Interviewer: The target is bacterial large ribosomal subunit protein uL29: MKPRKASDLRQLTTEELRQLLRETEATLQKMRFQHALKQLENTAALRTLRKDIARIKTILHERGIRL

The starting antibody Fv, numbered sequentially along its heavy (HC) and light (LC) chains, is: VH: QVQLQESGPGLVKPSQTLSLTCSFSGFSLSTSRVTVGWIRQPSGKGLEWLAHINVLGSERYNPSLKSRLTISKDTSKNQVSLKITSVTAADTAVYFCAHTERDEIGRTYWGQGTLVTVSS VL: DIQMTQSTSSLSASVGDRVTITCRASQSISKDLNWYQQKPGKAVKLLIYYANKLYSGVPSRFSGSGSGTDYTLTISSLQQEDFATYFCQQDSNLPLTFGQGTKLEIK

Computed backbone of the complex, before any changes:
Amino acid sequence: MKPRKASDLRQLTTEELRQLLRETEATLQKMRFQHALKQLENTAALRTLRKDIARIKTILHERGIRL
Amino acid sequence: QVQLQESGPGLVKPSQTLSLTCSFSGFSLSTSRVTVGWIRQPSGKGLEWLAHINVLGSERYNPSLKSRLTISKDTSKNQVSLKITSVTAADTAVYFCAHTERDEIGRTYWGQGTLVTVSS
Amino acid sequence: DIQMTQSTSSLSASVGDRVTITCRASQSISKDLNWYQQKPGKAVKLLIYYANKLYSGVPSRFSGSGSGTDYTLTISSLQQEDFATYFCQQDSNLPLTFGQGTKLEIK
């Protein structure tokens, strides 16, 4: 799974970032269930998604958005 | 130097599909970190955002046009296109393409616009 | 949809004047506010982004301010080339929306 670049995320509107955050959190949750069931082959993806969520949240915070 | 040039039909009859093309020069759509899209301005009226393709490649549309819009990007031709189906007189406007960047360097360029008239 | 309102549609001024143009959003846009200049037959030009940041190559007589819902564009000493239409635009939420414009005319 390829990490998102902060430079690309900064080009999104706040609404686009919020939507991406929700989608990324949902994907992470699905992969966490798969991992708990021993069905996840790419466990490094969990770390990538957590870091992407952190990047999105950092940019939203810079824009004055409370989450 | 970066230039955007709109190309369109000039005159379109009601109920037809309006097709617009934006050609980019001095800039590559395949390598750029920019949002590309379309804005229109009816005569004597304000600007209305129609659609864009964001840097992640996601297409976003103004819901007021009820999915009559299709935006597409052809990186091999360095072009962005817009189609508007079922046009009426309300679609008469100057149509602009733009690429924009929200960040501190703000590489933001608009074309000069192309007039499209919807008339029987 | 976030409505952008420029309460003044036309403004008359003389060269050398200080001019202020206002823009109000129907909800907070957290400084996601751009100012553009439009002249007939010319490409639209970005002046100010993120409410108060001057775009590259724009003269320093242009400045922006504001937060939340209320924003202003100021031209500190009006020049002949500044007679144009000015509009604000929010890019916090989709659809992106513009103020109706303020036409700055020579007195």
């Amino acid at each position: 799974m390829k990490p998102r670049k902060a430079s690309d995320l900064r080009q999104l509107t706040t609404e686009e970032l919020r939507q991406l955050l929700r989608e990324t959190e949902a994907t992470l949750q699905k992969m966490r269930f798969q991992h708990a069931l021993k069905q996840l082959e790419n466990t490094a993806a969990l770390r990538t998604l957590r870091k992407d969520i952190a990047r999105i949240k950092t940019i939203l915070h810079e824009r004055g958005i409370r989450l | 130097q970066v230039q955007l040039q709109e190309s369109g039909p000039g005159l379109v009859k009601p109920s037809q599909t309006l097709s617009l093309t934006c050609s980019f020069s001095g800039f590559s759509l395949s390598t750029s970190r920019v949002t590309v899209g379309w804005i229109r301005q009816p005569s004597g009226k304000g600007l209305e955002w129609l659609a864009h393709i964001n840097v992640l490649g996601s297409e976003r549309y103004n819901p007021s046009l009820k999915s009559r819009l299709t935006i597409s990007k052809d990186t091999s031709k360095n072009q962005v296109s817009l189609k508007i189906t079922s046009v009426t007189a309300a679609d008469t406007a100057v149509y602009f393409c733009a690429h924009t960047e929200r960040d501190e360097i703000g590489r933001t360029y608009w074309g000069q616009g192309t007039l499209v008239t919807v008339s029987s | 949809d976030i409505q952008m309102t420029q309460s003044t549609s036309s403004l008359s001024a003389s060269v050398g004047d200080r001019v202020t143009i206002t823009c109000r959003a129907s909800q907070s846009i957290s400084k996601d506010l751009n100012w553009y200049q439009q002249k007939p037959g010319k490409a639209v030009k970005l002046l100010i982004y993120y409410a108060n940041k001057l775009y590259s190559g724009v003269p320093s007589r242009f400045s922006g301010s504001g937060s939340g819902t209320d924003y202003t564009l100021t031209i500190s000493s009006l020049q002949q080339e500044d007679f144009a239409t000015y509009f604000c635009q929010q890019d916090s939420n989709l659809p992106l929306t513009f103020g109706q414009g303020t036409k700055l005319e020579i007195k």

Designer: All structures and effects here come from comparing computed predictions, not from measurements.

Interviewer: Is HC R33K/G106I with LC D32A/S92I deleterious to predicted binding?

Designer: Yes, so the starting design remains the template. LC Ala32 cannot keep aspartate's hydrogen bond to target Thr14, and LC Ile92 trades backbone bonds with target Thr14 and Glu15 for packing against Thr14. Hydrogen bonds from HC Asn54, HC Arg102 and LC Leu94 also disappear.

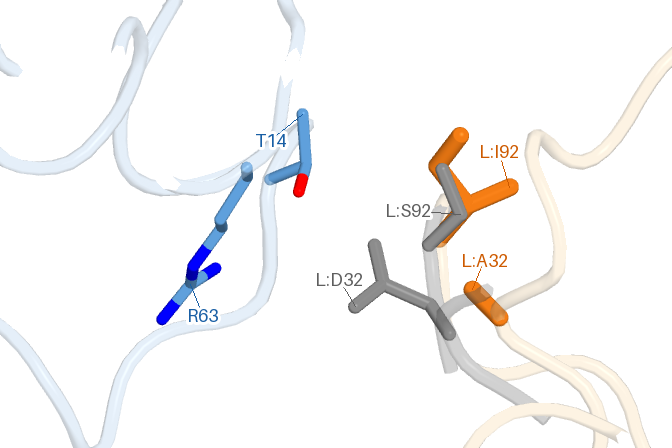
LC S92I/D32A near target Thr14 and Arg63, with old side chains gray, new ones orange and target residues blue. In every panel, a dashed line is a polar contact in that particular model; some don't hold up in repeat predictions, and the text doesn't count them.

Interviewer: How does HC R33L/V55A/R60H/R102S look?

Designer: Poor; predicted binding deteriorates sharply, with no reliable pose. In the template, HC Arg60 forms a salt bridge with target Glu16, while HC Arg102 hydrogen-bonds to target Gln11 and the Leu12 backbone. Shorter replacements may not reach as far.

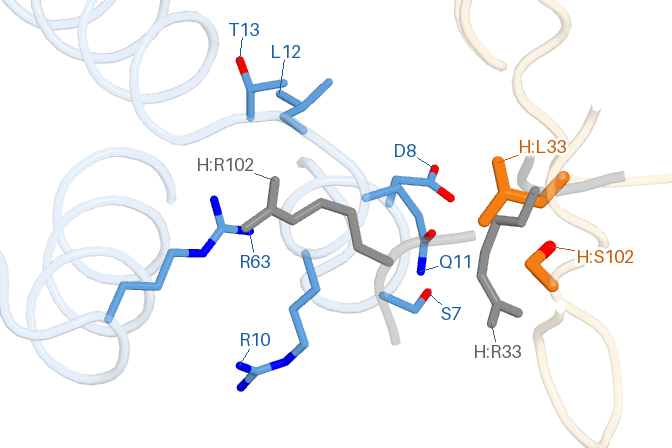
HC R102S/R33L overlaid on the template's pose, near target Asp8, Gln11 and Leu12.

Interviewer: Characterise the outcome of HC N54H/R102Y with LC S92E/L96T.

Designer: Greatly impaired binding is predicted, and placement is uncertain. HC Asn54 originally hydrogen-bonds to target Glu16. Histidine may fit less well there, and LC Glu92 could repel target Glu15.

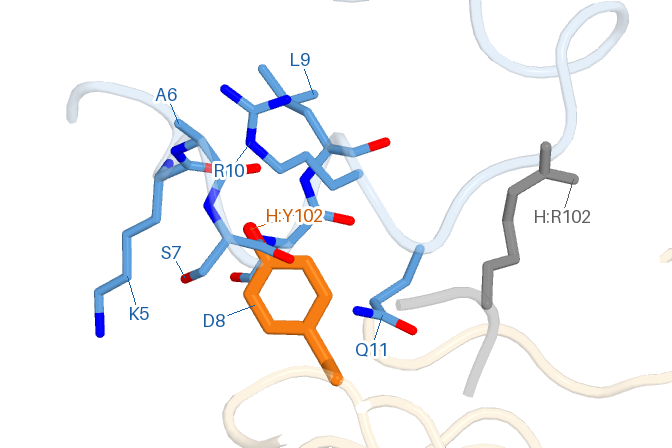
HC R102Y overlaid on the template's pose, near target Arg10 and Gln11.

Interviewer: Is the HC L56V/R60K, LC S30D variant a stronger predicted binder than the template?

Designer: No, far weaker, without a dependable pose. HC Leu56 rests against target Leu12 and Leu20, a hydrophobic patch that the shorter valine may cover poorly.

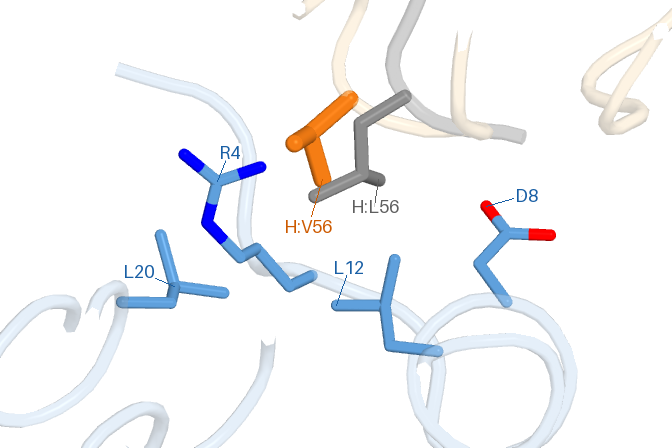
HC L56V near target Leu12 and Leu20.

Interviewer: Is HC R60N/D103I with LC D91N an upgrade?

Designer: No, it's a predicted sideways move. HC Asn60 gives up the salt bridge to target Glu16, suggesting it is dispensable. HC Arg102 loses its hold on target Gln11 and Leu12, perhaps offset by a new backbone hydrogen bond from HC Arg33 to target Gln11.

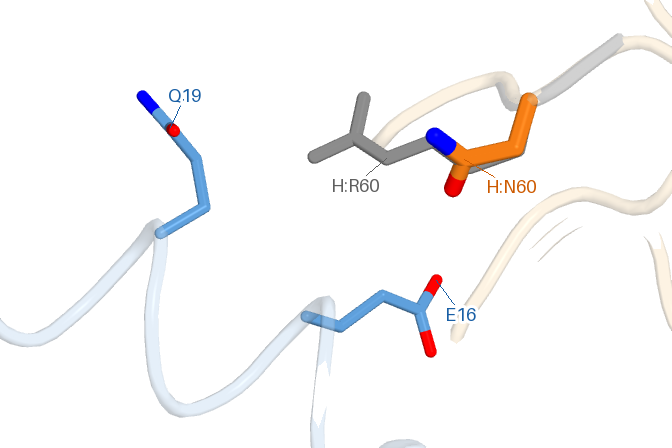
HC R60N near target Glu16 and Gln19.

Interviewer: Is HC R33Y/T35S/E101G/R102E deleterious?

Designer: Yes, severely so in the prediction, which finds no convincing pose. HC Arg102 sits near target Arg63, so reversing its charge might seem attractive, but glutamate cannot donate arginine's hydrogen bond to the target Leu12 backbone.

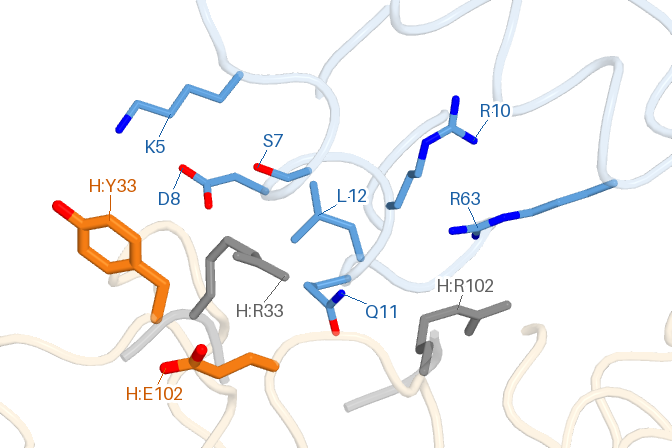
HC R102E/R33Y overlaid on the template's pose, near target Gln11, Leu12 and Arg63.

Interviewer: How does HC L56I/R102S with LC N93R look?

Designer: Poor; modelled binding falls steeply and the pose is unresolved. HC Ile56 stays hydrophobic, and LC Asn93 only grazes target Glu15 in the template, so losing HC Arg102 is a plausible but unproven cause.

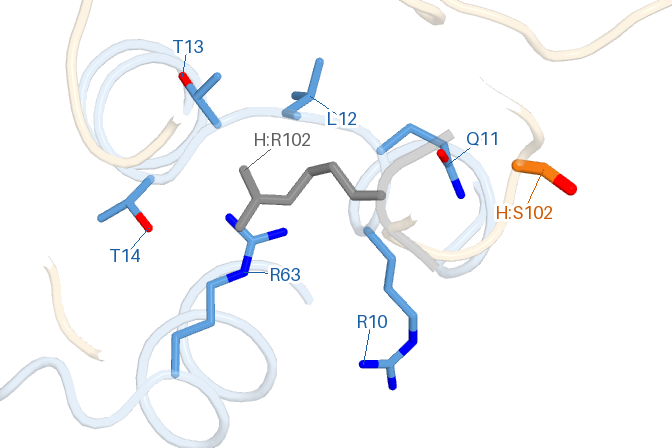
HC R102S overlaid on the template's pose, near target Gln11 and Leu12.

Interviewer: Characterise the outcome of HC R33E/N54T/R102K with LC S30D.

Designer: Predicted binding is essentially unchanged. HC Thr54 lacks asparagine's bond to target Glu16, and HC Lys102 leaves target Gln11 and Leu12 for Ser7. In possible compensation, HC Glu33 forms a salt bridge with target Lys5 and joins HC Thr35 and Thr100 in hydrogen-bonding to target Gln11.

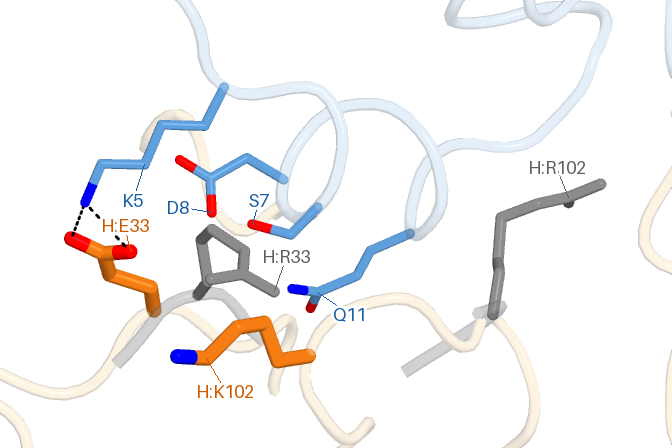
HC R102K/R33E near target Lys5, Ser7 and Gln11, with the template overlaid on the new pose.

Interviewer: Is HC R33V/N54Y/L56W with LC D32T expected to bind more strongly?

Designer: No, much more weakly, with no trustworthy placement. Aromatic rings at HC 54 and 56 may crowd target Leu12, while LC Thr32 may not preserve aspartate's bond to target Thr14.

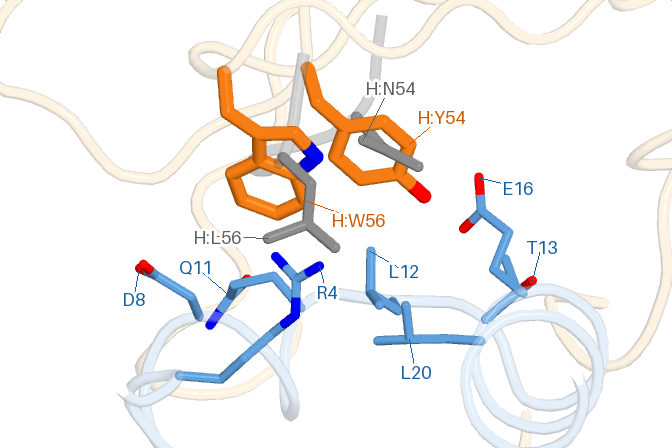
HC L56W/N54Y overlaid on the template's pose, near target Leu12, Glu16 and Leu20.

Interviewer: Is HC L56M/R60Q/R102Y with LC Y50D an upgrade?

Designer: No, it's a large predicted downgrade, and the new contacts are uncertain. Removing both arginines and adding aspartate may suit the acidic surface around target Glu16 and Glu62 poorly.

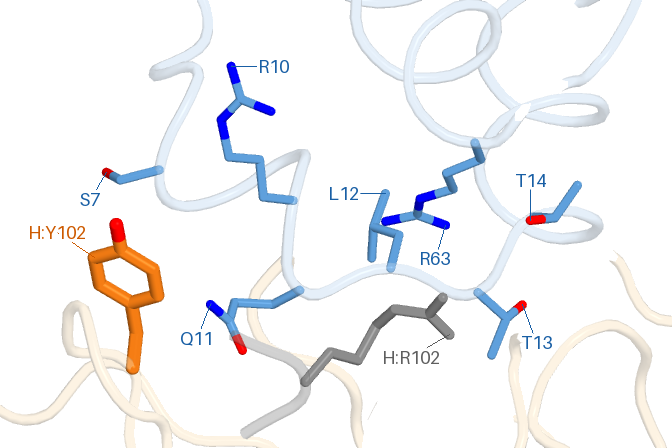
HC R102Y overlaid on the template's pose, near target Gln11, Leu12 and Arg63.

Interviewer: Is HC R33N/V55Y/E101T/R102V deleterious?

Designer: Yes, predicted binding declines. HC Asn33 gains hydrogen bonds to target Asp8 and Gln11, HC Thr101 bonds to the latter's backbone, and HC Tyr55 extends its packing to target Leu9 and Leu12. However, HC Val102 makes no lasting contact, a loss that may outweigh those gains.

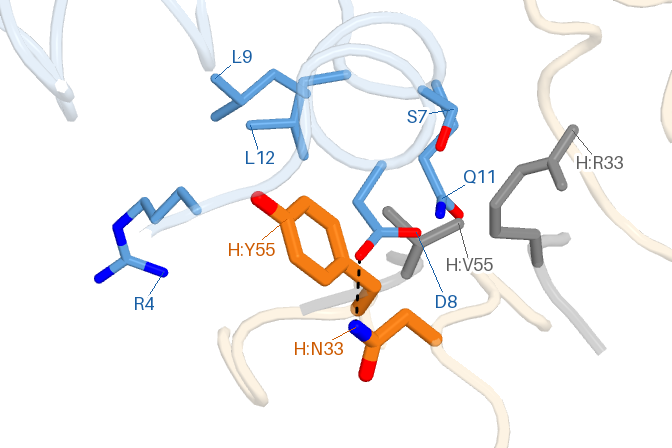
HC V55Y/R33N near target Asp8, Leu9, Gln11 and Leu12.

Interviewer: How does HC R33K/V55P/E101G look?

Designer: Promising: predicted binding improves, and this becomes the template. Where arginine only brushes the surface, HC Lys33 packs against target Asp8 and bonds through its backbone to target Gln11. HC Pro55 keeps valine's contacts, and HC Arg102 gains packing against target Arg63. HC Gly101 may let the loop settle, though no single change can be credited.

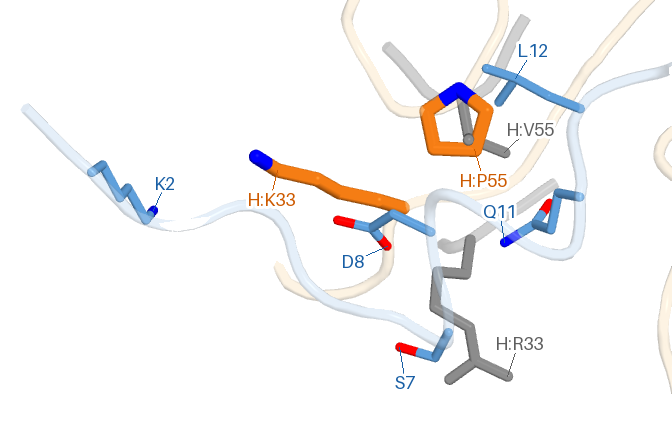
HC V55P/R33K near target Asp8 and Gln11.

Interviewer: Characterise the outcome of HC K33E/H52K/E104V with LC Y50L.

Designer: Computed binding is about unchanged, in a different pose. HC Glu33 and Lys52 form salt bridges with target Arg4 and Glu15 respectively, replacing contacts with target Asp8, Gln11 and Glu16. HC Val104 loses target Arg10, while LC Leu50 settles against target Gln11 and Thr13. These trades apparently cancel, and the template stays.

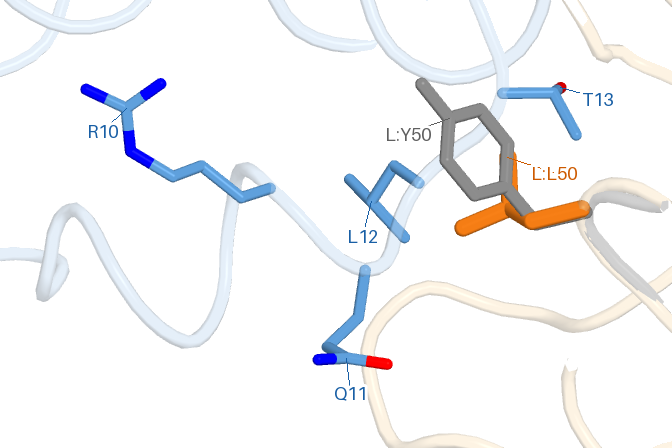
LC Y50L near target Gln11 and Thr13, with the template overlaid on the new pose.

Interviewer: Is HC G57N/S58L/G101K with LC S92I a stronger predicted binder?

Designer: No, far weaker. LC Ile92 keeps its backbone bonds and adds packing, but LC Asp32 loses target Thr14, HC Leu56 loses target Leu20, and HC Arg102 stops packing against target Arg63. The changed HC residues hardly meet the target, so replacing the glycines may distort the loops.

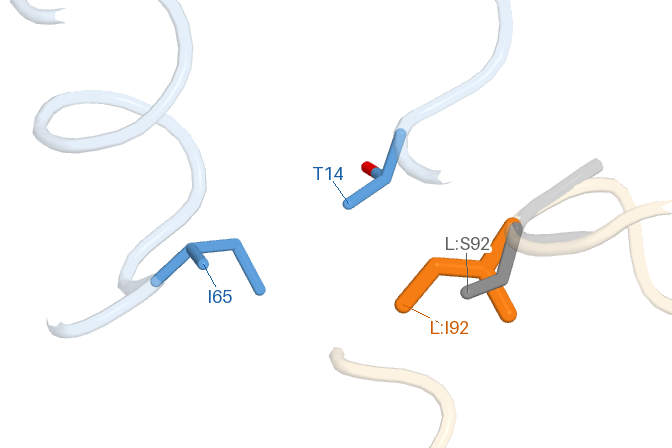
LC S92I near target Thr14 and Ile65.

Interviewer: Is HC E104R with LC N52S/S92F/N93S an upgrade?

Designer: No, it's a major predicted downgrade. LC Phe92 adds packing against target Thr14 and Ile65, but HC Arg104 loses glutamate's contact with target Arg10, plausibly through charge repulsion.

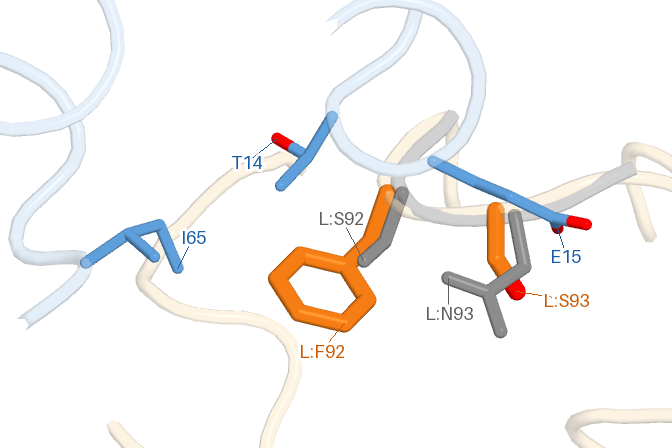
LC S92F/N93S near target Thr14, Glu15 and Ile65.

Interviewer: Is HC S30A/P55V with LC D32E/S92Y deleterious?

Designer: Yes, modelled binding weakens. LC Tyr92 gains packing against target Thr14 and Ile65, and HC Val55 matches proline's contacts. The longer LC Glu32 lies against target Arg63 instead of bonding to target Thr14, which may be the cost.

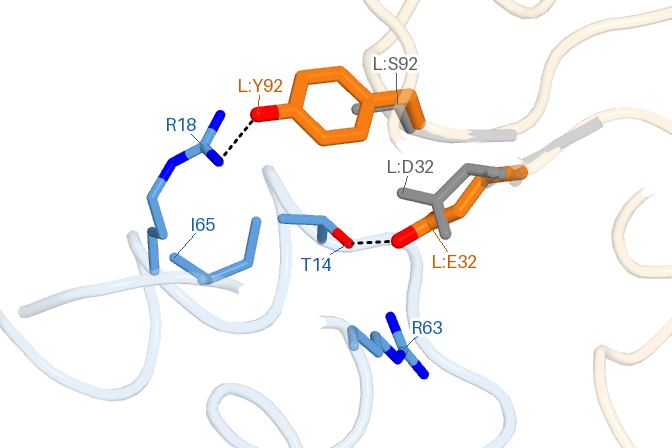
LC S92Y/D32E near target Thr14, Arg63 and Ile65.

Interviewer: How does HC E104F with LC Y55R/S92L look?

Designer: Poor; expected binding deteriorates greatly. HC Phe104 loses the contact with target Arg10. LC Leu92 presses against target Thr14 while LC Asp32 loses its bond there, again suggesting that packing is no substitute for these polar partners.

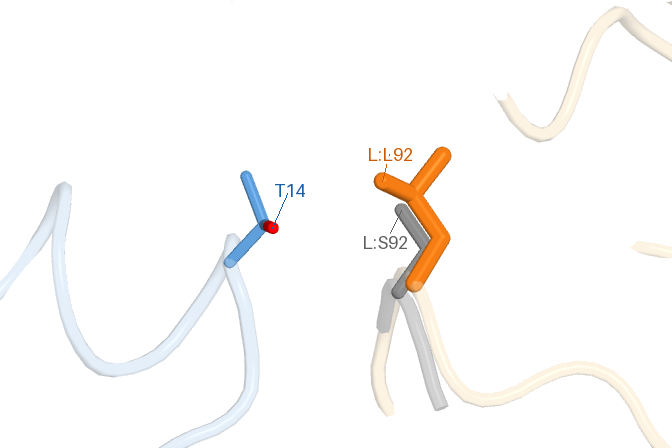
LC S92L near target Thr14.

Interviewer: Characterise the outcome of HC P55S/L56I/I105V/G106V.

Designer: Improved predicted binding, making this the template. HC Ser55 keeps proline's packing, and its hydroxyl bonds to the target Asp8 backbone. HC Ile56 leaves target Arg4 but still covers Leu12 and Leu20, and HC Val106 reaches target Gln11, unlike glycine. These gains seem to outweigh losing the HC Arg60 salt bridge and HC Arg102's packing against target Arg63.

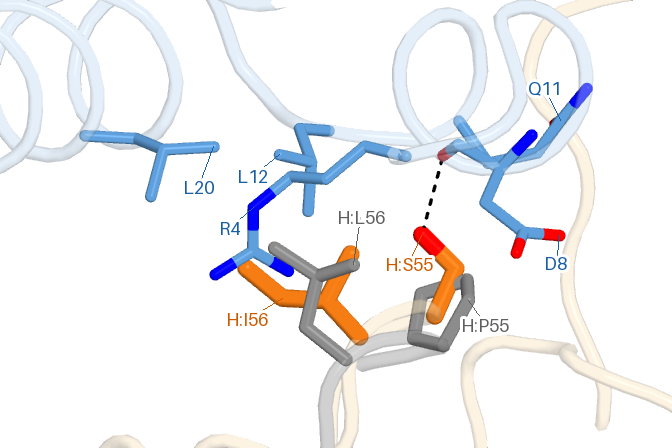
HC L56I/P55S near target Asp8, Gln11, Leu12 and Leu20.

Interviewer: Which design is best overall?

Designer: The one carrying HC R33K/V55S/L56I/E101G/I105V/G106V, with LC unchanged. It is predicted to bind far better than the start, with moderate confidence in its interface: VH: QVQLQESGPGLVKPSQTLSLTCSFSGFSLSTSKVTVGWIRQPSGKGLEWLAHINSIGSERYNPSLKSRLTISKDTSKNQVSLKITSVTAADTAVYFCAHTGRDEVVRTYWGQGTLVTVSS VL: DIQMTQSTSSLSASVGDRVTITCRASQSISKDLNWYQQKPGKAVKLLIYYANKLYSGVPSRFSGSGSGTDYTLTISSLQQEDFATYFCQQDSNLPLTFGQGTKLEIK

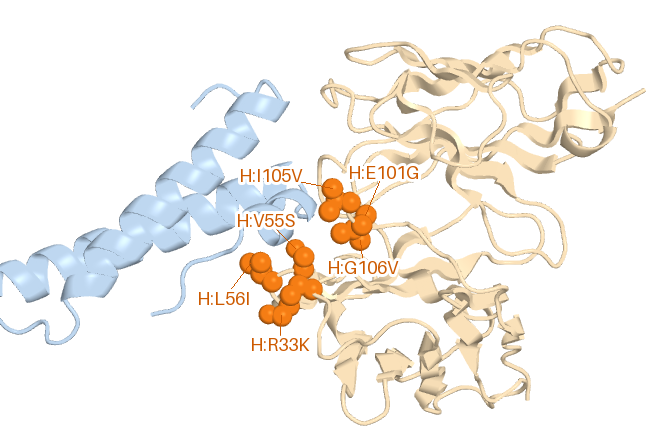
The final complex, with the target pale blue, the binder pale orange and side chains differing from the start as orange spheres.

Interviewer: What does this target want from a binder?

Designer: The predictions favor hydrogen bonds along target Asp8 to Glu16, supported by compact packing. HC Lys33 and Ser55 meet target Asp8, HC Asp103 and Val106 engage target Gln11, and polar HC His52 and Asn54 bond to target Glu16. Leucine or isoleucine at HC 56 covers target Leu12 and Leu20. HC 102 favors a long, basic side chain: arginine holds target Gln11 and Leu12, and only lysine replaces it without a decline. LC Asp32 bonds to target Thr14, while the LC Ser92 and Leu94 backbones secure the Thr14–Glu15 stretch.

Because changes come in groups, each preference is an inference. Still, the predictions favor keeping HC Glu104 near target Arg10, and avoiding aromatics at HC 54 and 56, replacements for LC Asp32, and bulk at LC 92, even when it adds contacts.